An aspartate on a helix of the target, a PqqD family protein, lies amid the largely acidic site considered here. The binder is an antibody Fv, and both of its chains reach this residue.

Target sequence: MTLAPSAVLSRSATLIEAEVDDELLGLHIDSGLCYGLNATAAAIWNRIATPLRFDTLVDWLVDEFSVAHDQCVVEASALIAELAADGLIRIDGDPAH

Starting design: VH: QVQLTESGPGLVAPSQSLSITCTVSGFSLSEDRVHWVRQPPGKGLEWLVVIEHDGDTDYNSALKSRLSISKDNSKSQVFLKMNSLQTDDTAMYYCARNKSMSYWGQGTTLTVSS VL: DIELTQSPATLSVTPGDSVSLSCRASQSVDEGLHWYQQKSHESPRLLIKYVNTRHSGIPSRFSGSGSGTDFTLSINSVETEDFGMYFCQQNEDYPATFGGGTKLEIK

Structure prediction before any mutation:
């Protein structure tokens, strides 16, 4: 459901990126697949250019977007799970993943 | 617009207790955390305590026995109490919002003197 | 508690110089390292959060770098408004701690 606070997030794909407003268009160079990342997904993608703990990511998102902490935990977990299912993000150190 | 405003007694005698209030606006105390930080005249910053969105707290190790923090979400107020005041507790007292402390109040001066 | 050691204690420069301020942590603080400016009689002002992210409204001449235990605040081409105190702070692990500060002063 939600990610463990100590889970470590990293990119698991290399994209050729173009910013359009707050969103990101990405081309996966090996597969040729294109991805559209909305503003929130783009923010997460940009922040995990280097490996990052989930609790640190949540703190950053709350700071940057002035959102409620518990809602951010739920929404970020769901979005990260989607990106992981697409093969874009790797989750380490979460027993449920 | 996020704002924090500290208010307190100004002058207190040694051995007495401090009670100061941080009044916040532009966010709910149920959504994010508030810190207290102090600065003695001409000296650096010292973190005192945090109260989290859910009411959990963490304290400065050296001051834990003298400090307590609480809040009233419905009044948008955070309360700091410190017992057994001494002259070296004389400082500017600030409250600040969020993990990176990106929002600060203007501070309230406490002088501990006979 | 995690101790933060800032150096130098005082840095005297002429406007237009570029400078680097150091903050060393007694143990890893991952990315929970932040930088603040404080001018006389003012509240601290967040400059850089999470090692290298400029806070909204902070001029691009300010940048942060580092990892683990060694961190640097860089000011490219110091302006007269930049003189004052600079503090690093970690809150990766509570209790949060501040460095002792670096005073940036006019030569």
């Amino acid at each position: 459901m939600t990610l463990a606070p100590s889970a470590v997030l990293s990119r698991s794909a290399t994209l050729i990126e173009a910013e359009v407003d707050d969103e990101l268009l990405g081309l996966h160079i090996d597969s040729g697949l294109c991805y559209g990342l909305n503003a929130t997904a783009a923010a997460i993608w940009n922040r995990i250019a280097t490996p990052l703990r989930f609790d640190t990511l949540v703190d950053w998102l709350v700071d940057e977007f002035s959102v409620a902490h518990d809602q951010c935990v739920v929404e970020a977990s769901a979005l990260i799970a989607e990106l992981a299912a697409d093969g874009l993000i790797r989750i380490d150190g979460d027993p449920a993943h | 617009q996020v704002q924090l405003t500290e208010s307190g007694p100004g002058l207190v005698a040694p051995s007495q207790s401090l009670s100061i209030t941080c009044t916040v606006s532009g966010f709910s105390l149920s959504e994010d955390r508030v810190h207290w930080v102090r600065q003695p005249p001409g000296k650096g910053l010292e973190w005192l305590v945090v109260i989290e969105h859910d009411g959990d707290t963490d304290y400065n190790s050296a001051l834990k026995s003298r400090l307590s923090i609480s809040k009233d979400n419905s009044k948008s107020q955070v309360f700091l109490k410190m017992n057994s005041l001494q002259t070296d507790d004389t400082a500017m007292y600030y409250c600040a919002r969020n993990k990176s402390m990106s929002y600060w109040g203007q501070g309230t001066t406490l002088t501990v003197s006979s | 508690d995690i101790e933060l050691t800032q150096s130098p204690a005082t840095l005297s420069v002429t406007p237009g110089d570029s400078v680097s301020l150091s903050c060393r942590a007694s143990q890893s603080v991952d990315e929970g390292l932040h930088w603040y400016q404080q001018k006389s009689h003012e509240s601290p002002r967040l400059l850089i959060k999470y090692v290298n992210t400029r806070h909204s409204g902070i001029p691009s001449r300010f940048s942060g770098s580092g990892s683990g235990t060694d961190f640097t605040l860089s000011i490219n081409s110091v302006e007269t408004e930049d003189f004052g105190m600079y503090f690093c702070q970690q809150n990766e692990d509570y209790p949060a701690t501040f460095g002792g500060g670096t005073k940036l002063e006019i030569k």

Structures and outcomes alike are computed, not measured, with each effect drawn from comparing predicted interfaces. The prefixes H: and L: mark the binder's heavy and light chains, target residues have no prefix, and numbering is sequential along each chain. Each step makes one replacement in the incumbent, the best design so far.

## Step 1: L:E31Y

L:E31, in CDR-L1, forms a salt bridge with R47. L:E31Y against the incumbent in predicted binding: roughly a tie. The tyrosine hydrogen-bonds to T50 and rests on L52, which may offset the lost bridge. The glutamate stays.

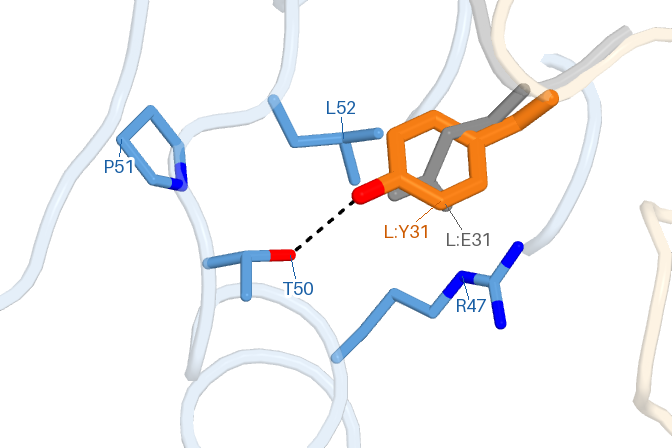
L:E31Y, with the old side chain in gray, the new one in orange, and target residues R47, T50, P51 and L52 in blue. Dashes in these pictures mark polar contacts in a single prediction; the description keeps to bonds found in a majority of the models.

## Step 2: L:Y50D

L:Y50, in CDR-L2, lies against R47, T56, D59, W60 and D63, and hydrogen-bonds to D63. The predicted affinity of the L:Y50D variant is lower than the incumbent's. The variant cannot be placed reliably, but aspartate presumably gives up the ring's broad contact while bringing negative charge toward D59 and D63.

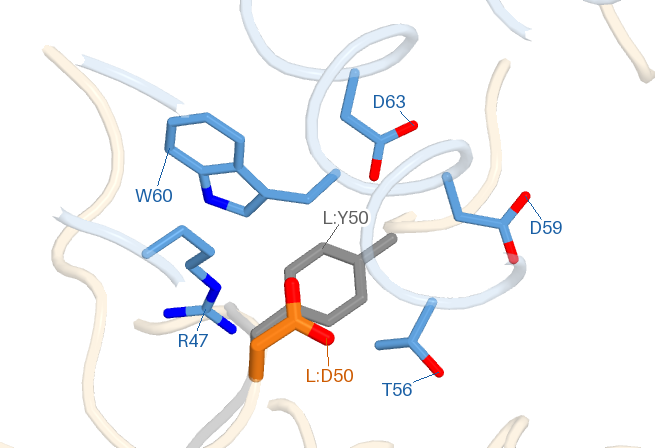
L:Y50D laid onto the earlier design's pose, with R47, T56, D59, W60 and D63.

## Step 3: H:H53F

H:H53, in CDR-H2, touches H69 and D70 and hydrogen-bonds to the latter. For H:H53F, modelled binding shows a loss relative to the incumbent. The variant's position is uncertain. Phenylalanine remains aromatic but lacks the ring nitrogens, so the bond to D70 may be what is missed.

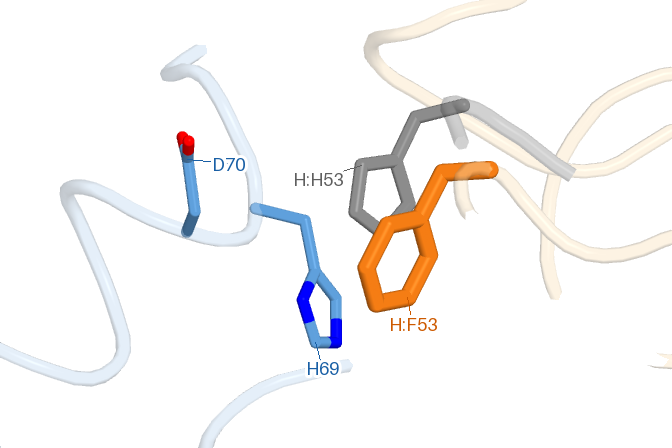
H:H53F beside H69 and D70.

## Step 4: L:E92S

L:E92, in CDR-L3, only grazes T56. The predicted effect of L:E92S on binding is favorable, and the replacement is carried forward. Serine makes no lasting contact with the target, so direct contacts do not explain the gain. Removing a negative charge near an acidic surface is a plausible cause.

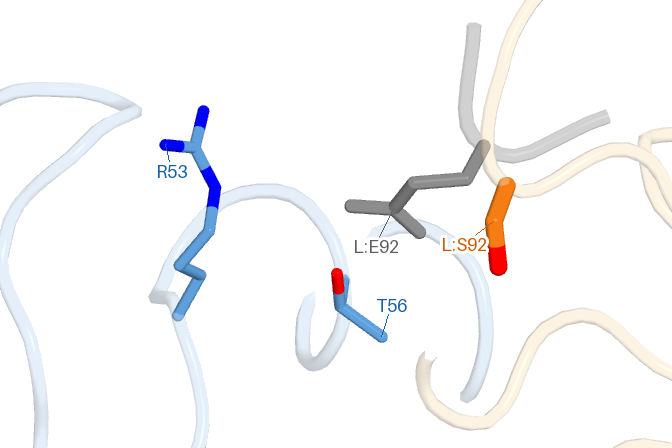
L:E92S with target residues R53 and T56.

## Step 5: L:Y50S

In the new incumbent, L:Y50 covers R47, D59, W60 and D63 and keeps its hydrogen bond to D63. Carrying L:Y50S, the design is expected to bind far more weakly than the incumbent. No dependable pose emerges. Serine has a hydroxyl, but probably cannot reach as far as tyrosine or fill the space of its ring.

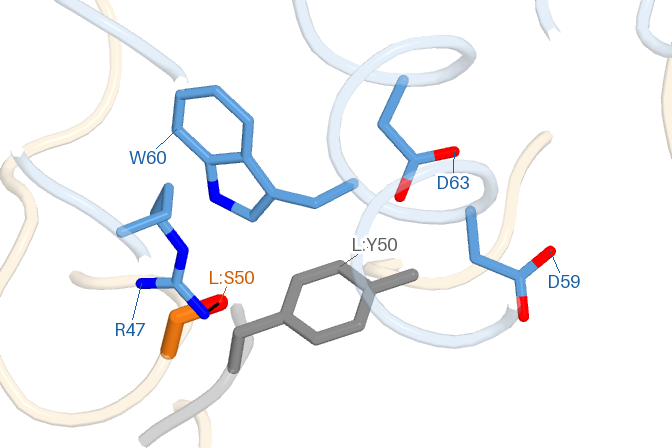
L:Y50S with R47, D59, W60 and D63.

## Step 6: H:S100D

H:S100, in CDR-H3, hydrogen-bonds to D63 through both backbone and side chain. H:S100D against the incumbent in computed binding: a large advantage to the incumbent. The variant's geometry is unresolved, but exchanging a hydroxyl donor for a carboxylate beside D63 likely turns attraction into repulsion.

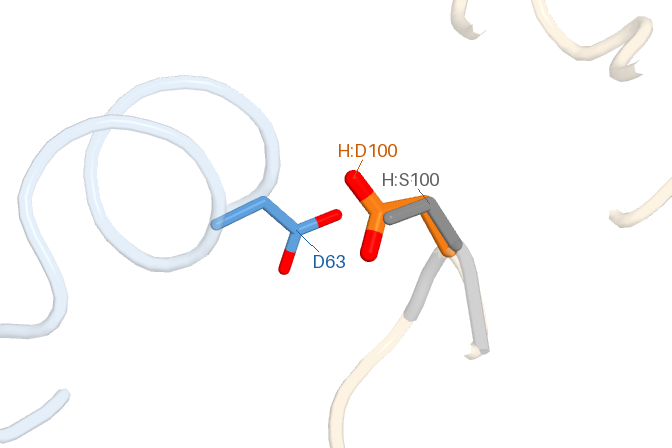
H:S100D laid onto the earlier design's pose, beside D63.

## Step 7: H:R33G

H:R33, in CDR-H1, forms a salt bridge with D59. The modelled affinity of the H:R33G variant is about the same as the incumbent's, and the arginine stays.

Glycine has no steady partner. H:E31 loses its backbone bond to H69, and H:N98 its contact with D63. In return, L:K49 forms a salt bridge with D63, L:N52 bonds to R47, and H:D32 no longer sits close to the like charge of D63. These shifts may roughly cancel.

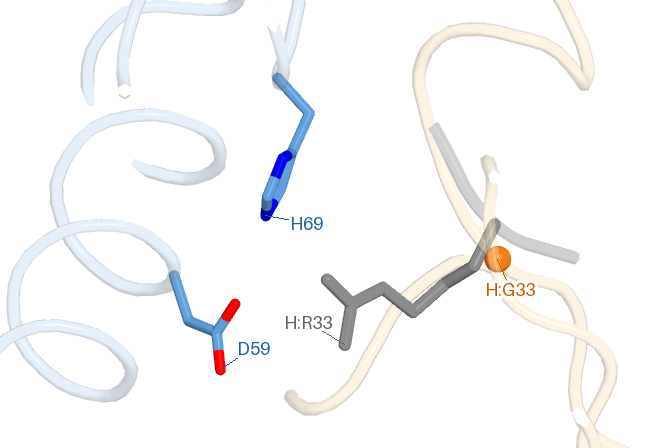
H:R33G with D59 and H69.

## Step 8: L:Y50L

The side chain of L:Y50 spans R47, D59, W60 and D63, its hydroxyl bonded to D63. For L:Y50L, predicted binding shows a large loss relative to the incumbent. No trustworthy pose is found. Leucine is hydrophobic but neither flat nor able to hydrogen-bond through its side chain. Taken with aspartate and serine, it suggests that this spot favors a ring with a polar tip.

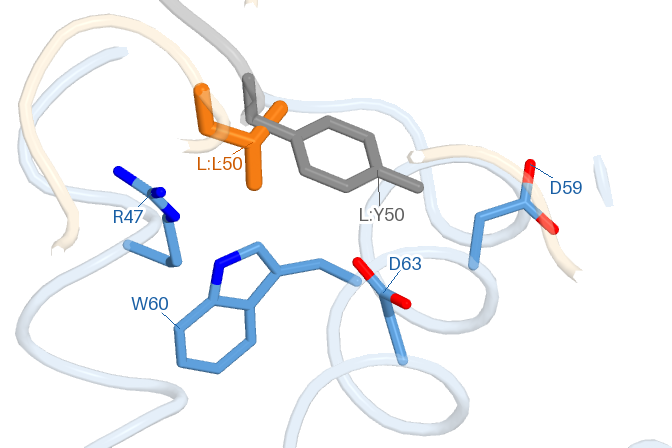
L:Y50L among R47, D59, W60 and D63.

## Step 9: L:G32L

L:G32, in CDR-L1, makes no consistent contact with the target. The computed effect of L:G32L on binding is strongly favorable, and the variant becomes the incumbent.

The leucine itself only brushes T56. Elsewhere, L:Y50 gains a hydrogen bond to the backbone of D59 and L:T53 settles against W60, although H:K99 loses its salt bridge with D59. The benefit may be indirect, with the added bulk seating CDR-L2 better on the helix.

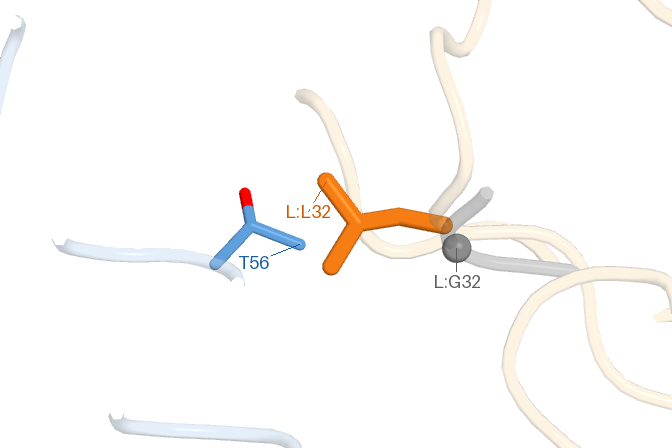
L:G32L beside T56.

## Step 10: H:K99Q

H:K99, in CDR-H3, leans on D59 and bonds to D63 through its backbone. Carrying H:K99Q, the design is predicted to be a much weaker binder than the incumbent. Glutamine preserves these contacts, while L:T53 loses its hydrogen bond and packing with W60. The local contacts do not explain the drop, but lysine's charge may help near this acidic helix even without a salt bridge.

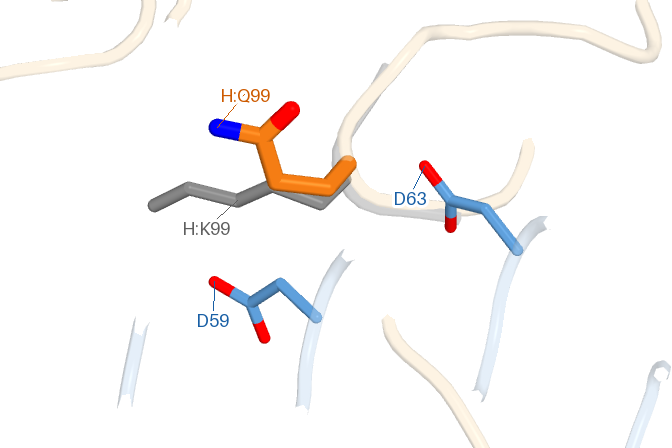
H:K99Q with D59 and D63.

## Step 11: L:T53L

L:T53, in CDR-L2, both touches W60 and hydrogen-bonds to it. L:T53L against the incumbent in modelled binding: the incumbent leads by a wide margin. Leucine contacts R47 and W60 but has no hydroxyl. The backbone bonds from H:K99 and H:S100 to D63 disappear, as does the bond from L:Y50 to the D59 backbone. The larger side chain probably shifts both chains out of register.

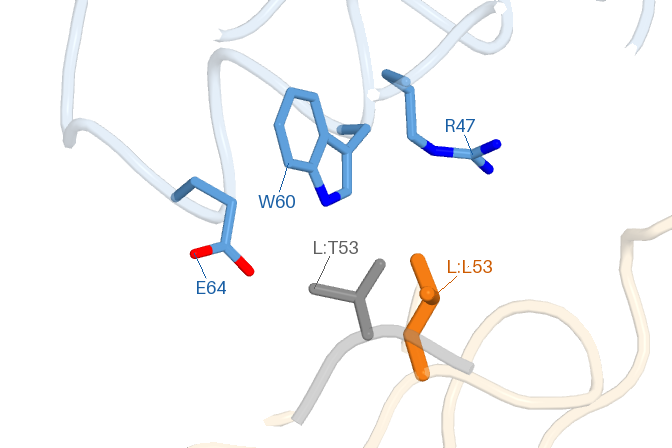
L:T53L with R47, W60 and E64.

## Step 12: H:N98G

H:N98, in CDR-H3, sits against D63. The expected affinity of the H:N98G variant is far lower than the incumbent's. Glycine scarcely reaches D63. H:K99 regains its bridge with D59, but L:Y50 lets go of D59 and L:T53 loses its bond to W60. Removing the side chain may loosen a loop that helps position the light chain.

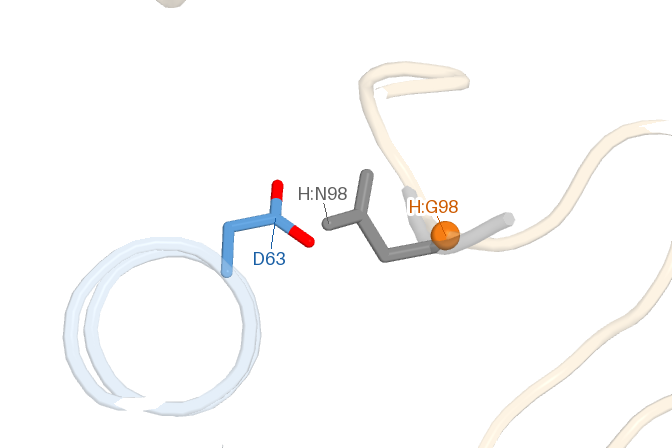
H:N98G beside D63.

## Step 13: H:N98R

The same asparagine, resting on D63, now becomes arginine. For H:N98R, computed binding shows a large loss relative to the incumbent.

Arginine touches V62 and D63, bonds to the V62 backbone and forms a salt bridge with D63. Yet the backbone bonds from H:E31 to H69 and from H:K99 to D63 vanish, along with the packing of L:T53 on W60. Complementary charge seemingly cannot repay this disturbance. Together with glycine, arginine points to a position that suits an intermediate size.

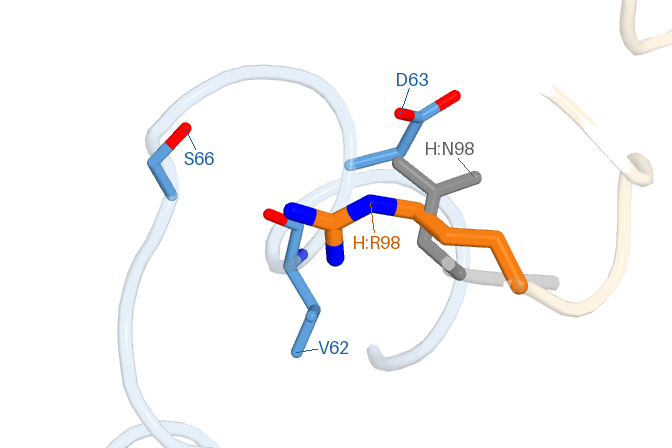
H:N98R with V62, D63 and S66.

## Step 14: H:S100F

H:S100 holds D63 with its backbone and its hydroxyl. The predicted effect of H:S100F on binding is strongly unfavorable. The variant has no well-defined placement. Like aspartate, phenylalanine removes the side-chain donor, and its bulk may also crowd D63 away from the loop.

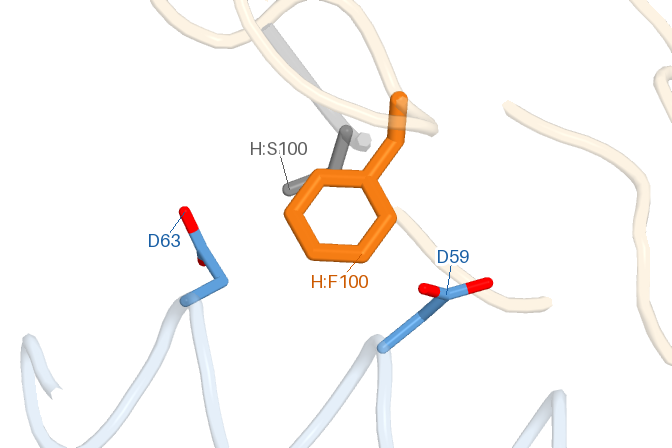
H:S100F with D59 and D63.

## Step 15: L:E31W

In the present incumbent, L:E31 rests on L52. Carrying L:E31W, the design is expected to bind more weakly than the incumbent. Tryptophan lies on T50 instead, and new hydrogen bonds join H:H53 to H69, and L:Y50 and L:N52 to R47. These gains leave the loss unexplained, though neither aromatic residue tried here improves on glutamate.

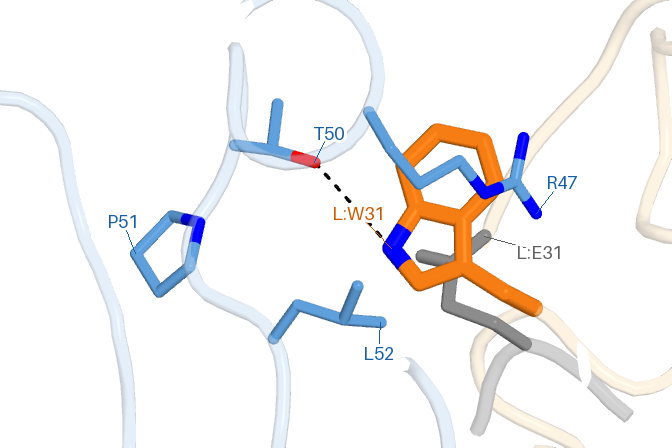
L:E31W with R47, T50, P51 and L52.

## Step 16: H:S102E

H:S102, in CDR-H3, makes only glancing contact with D63. H:S102E against the incumbent in predicted binding: advantage to the incumbent. Glutamate touches D63 just as lightly, H:K99 recovers its bridge with D59, and L:T53 no longer packs against W60. Repulsion between the new carboxylate and D63 is a likely contributor.

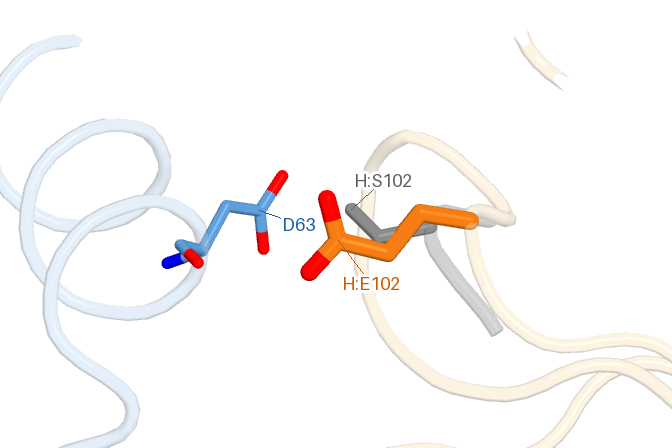
H:S102E beside D63.

## Step 17: L:K49R

L:K49, a framework residue, lies against E64 and forms a salt bridge with it. The computed affinity of the L:K49R variant is lower than the incumbent's. Arginine keeps these contacts, while H:H53 gains a bond to H69 and H:K99 a bridge to D59. However, L:Y50 loses its hold on D59, and L:T53 its bond to W60. The broader guanidinium group may displace neighboring CDR-L2.

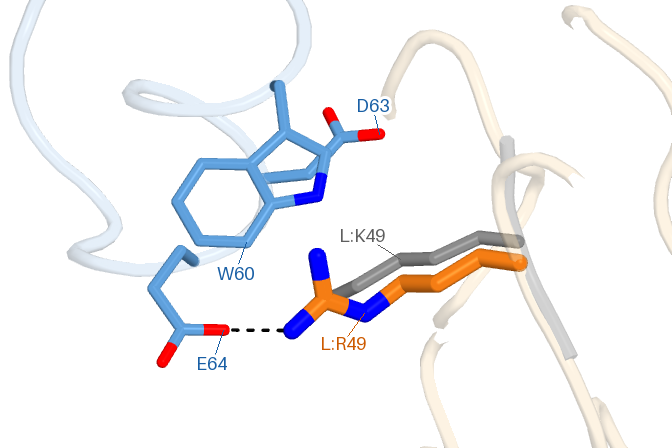
L:K49R with W60, D63 and E64.

## Step 18: H:D32F

H:D32, in CDR-H1, places its negative charge close to that of D63. For H:D32F, predicted binding shows a gain over the incumbent, and the replacement is kept. The ring lies across V62, S66 and V67, while H:R97 gains a hydrogen bond to S66 and L:K49 meets D63. Relief of repulsion and new packing probably both help, though this step cannot separate them.

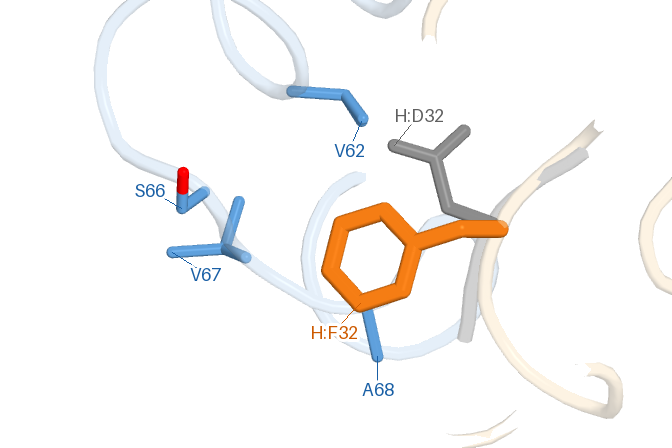
H:D32F with V62, S66, V67 and A68.

## What the target favors

The best design overall combines L:E92S, L:G32L and H:D32F. It is predicted to bind far better than the starting design, and its interface is modelled with confidence.

Final design: VH: QVQLTESGPGLVAPSQSLSITCTVSGFSLSEFRVHWVRQPPGKGLEWLVVIEHDGDTDYNSALKSRLSISKDNSKSQVFLKMNSLQTDDTAMYYCARNKSMSYWGQGTTLTVSS VL: DIELTQSPATLSVTPGDSVSLSCRASQSVDELLHWYQQKSHESPRLLIKYVNTRHSGIPSRFSGSGSGTDFTLSINSVETEDFGMYFCQQNSDYPATFGGGTKLEIK

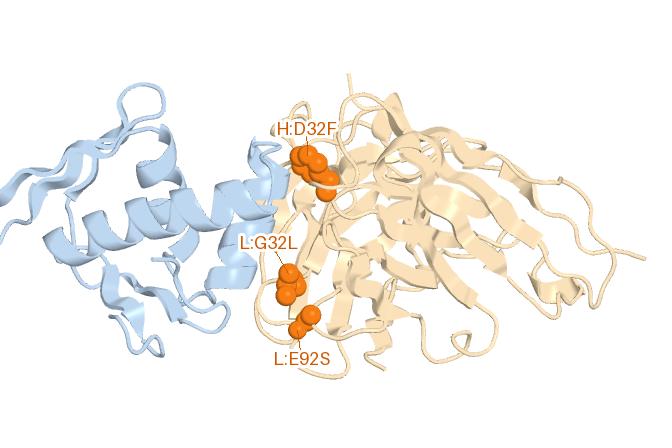
The whole final complex, with the target in pale blue, the binder in pale orange and the side chains that differ from the start as orange spheres.

The predictions favor a close fit around D59, W60 and D63. On the light chain, that means tyrosine at L:50 for its ring and hydroxyl, a small polar threonine at L:53 against W60, and lysine at L:49 opposite E64. On the heavy chain, it means a medium-sized asparagine at H:98, a positive lysine at H:99, a small donor such as serine at H:100, and a hydrogen-bonding histidine at H:53 beside D70.

Around this core, the predictions favor hydrophobic side chains at L:32, by T56, and at H:32, over V62 and V67, along with a neutral serine at L:92. They tolerate glycine at H:33 and tyrosine at L:31, though not tryptophan at the latter. They disfavor added carboxylates near D63 and changes of size within the core, even when the new side chain offers a salt bridge.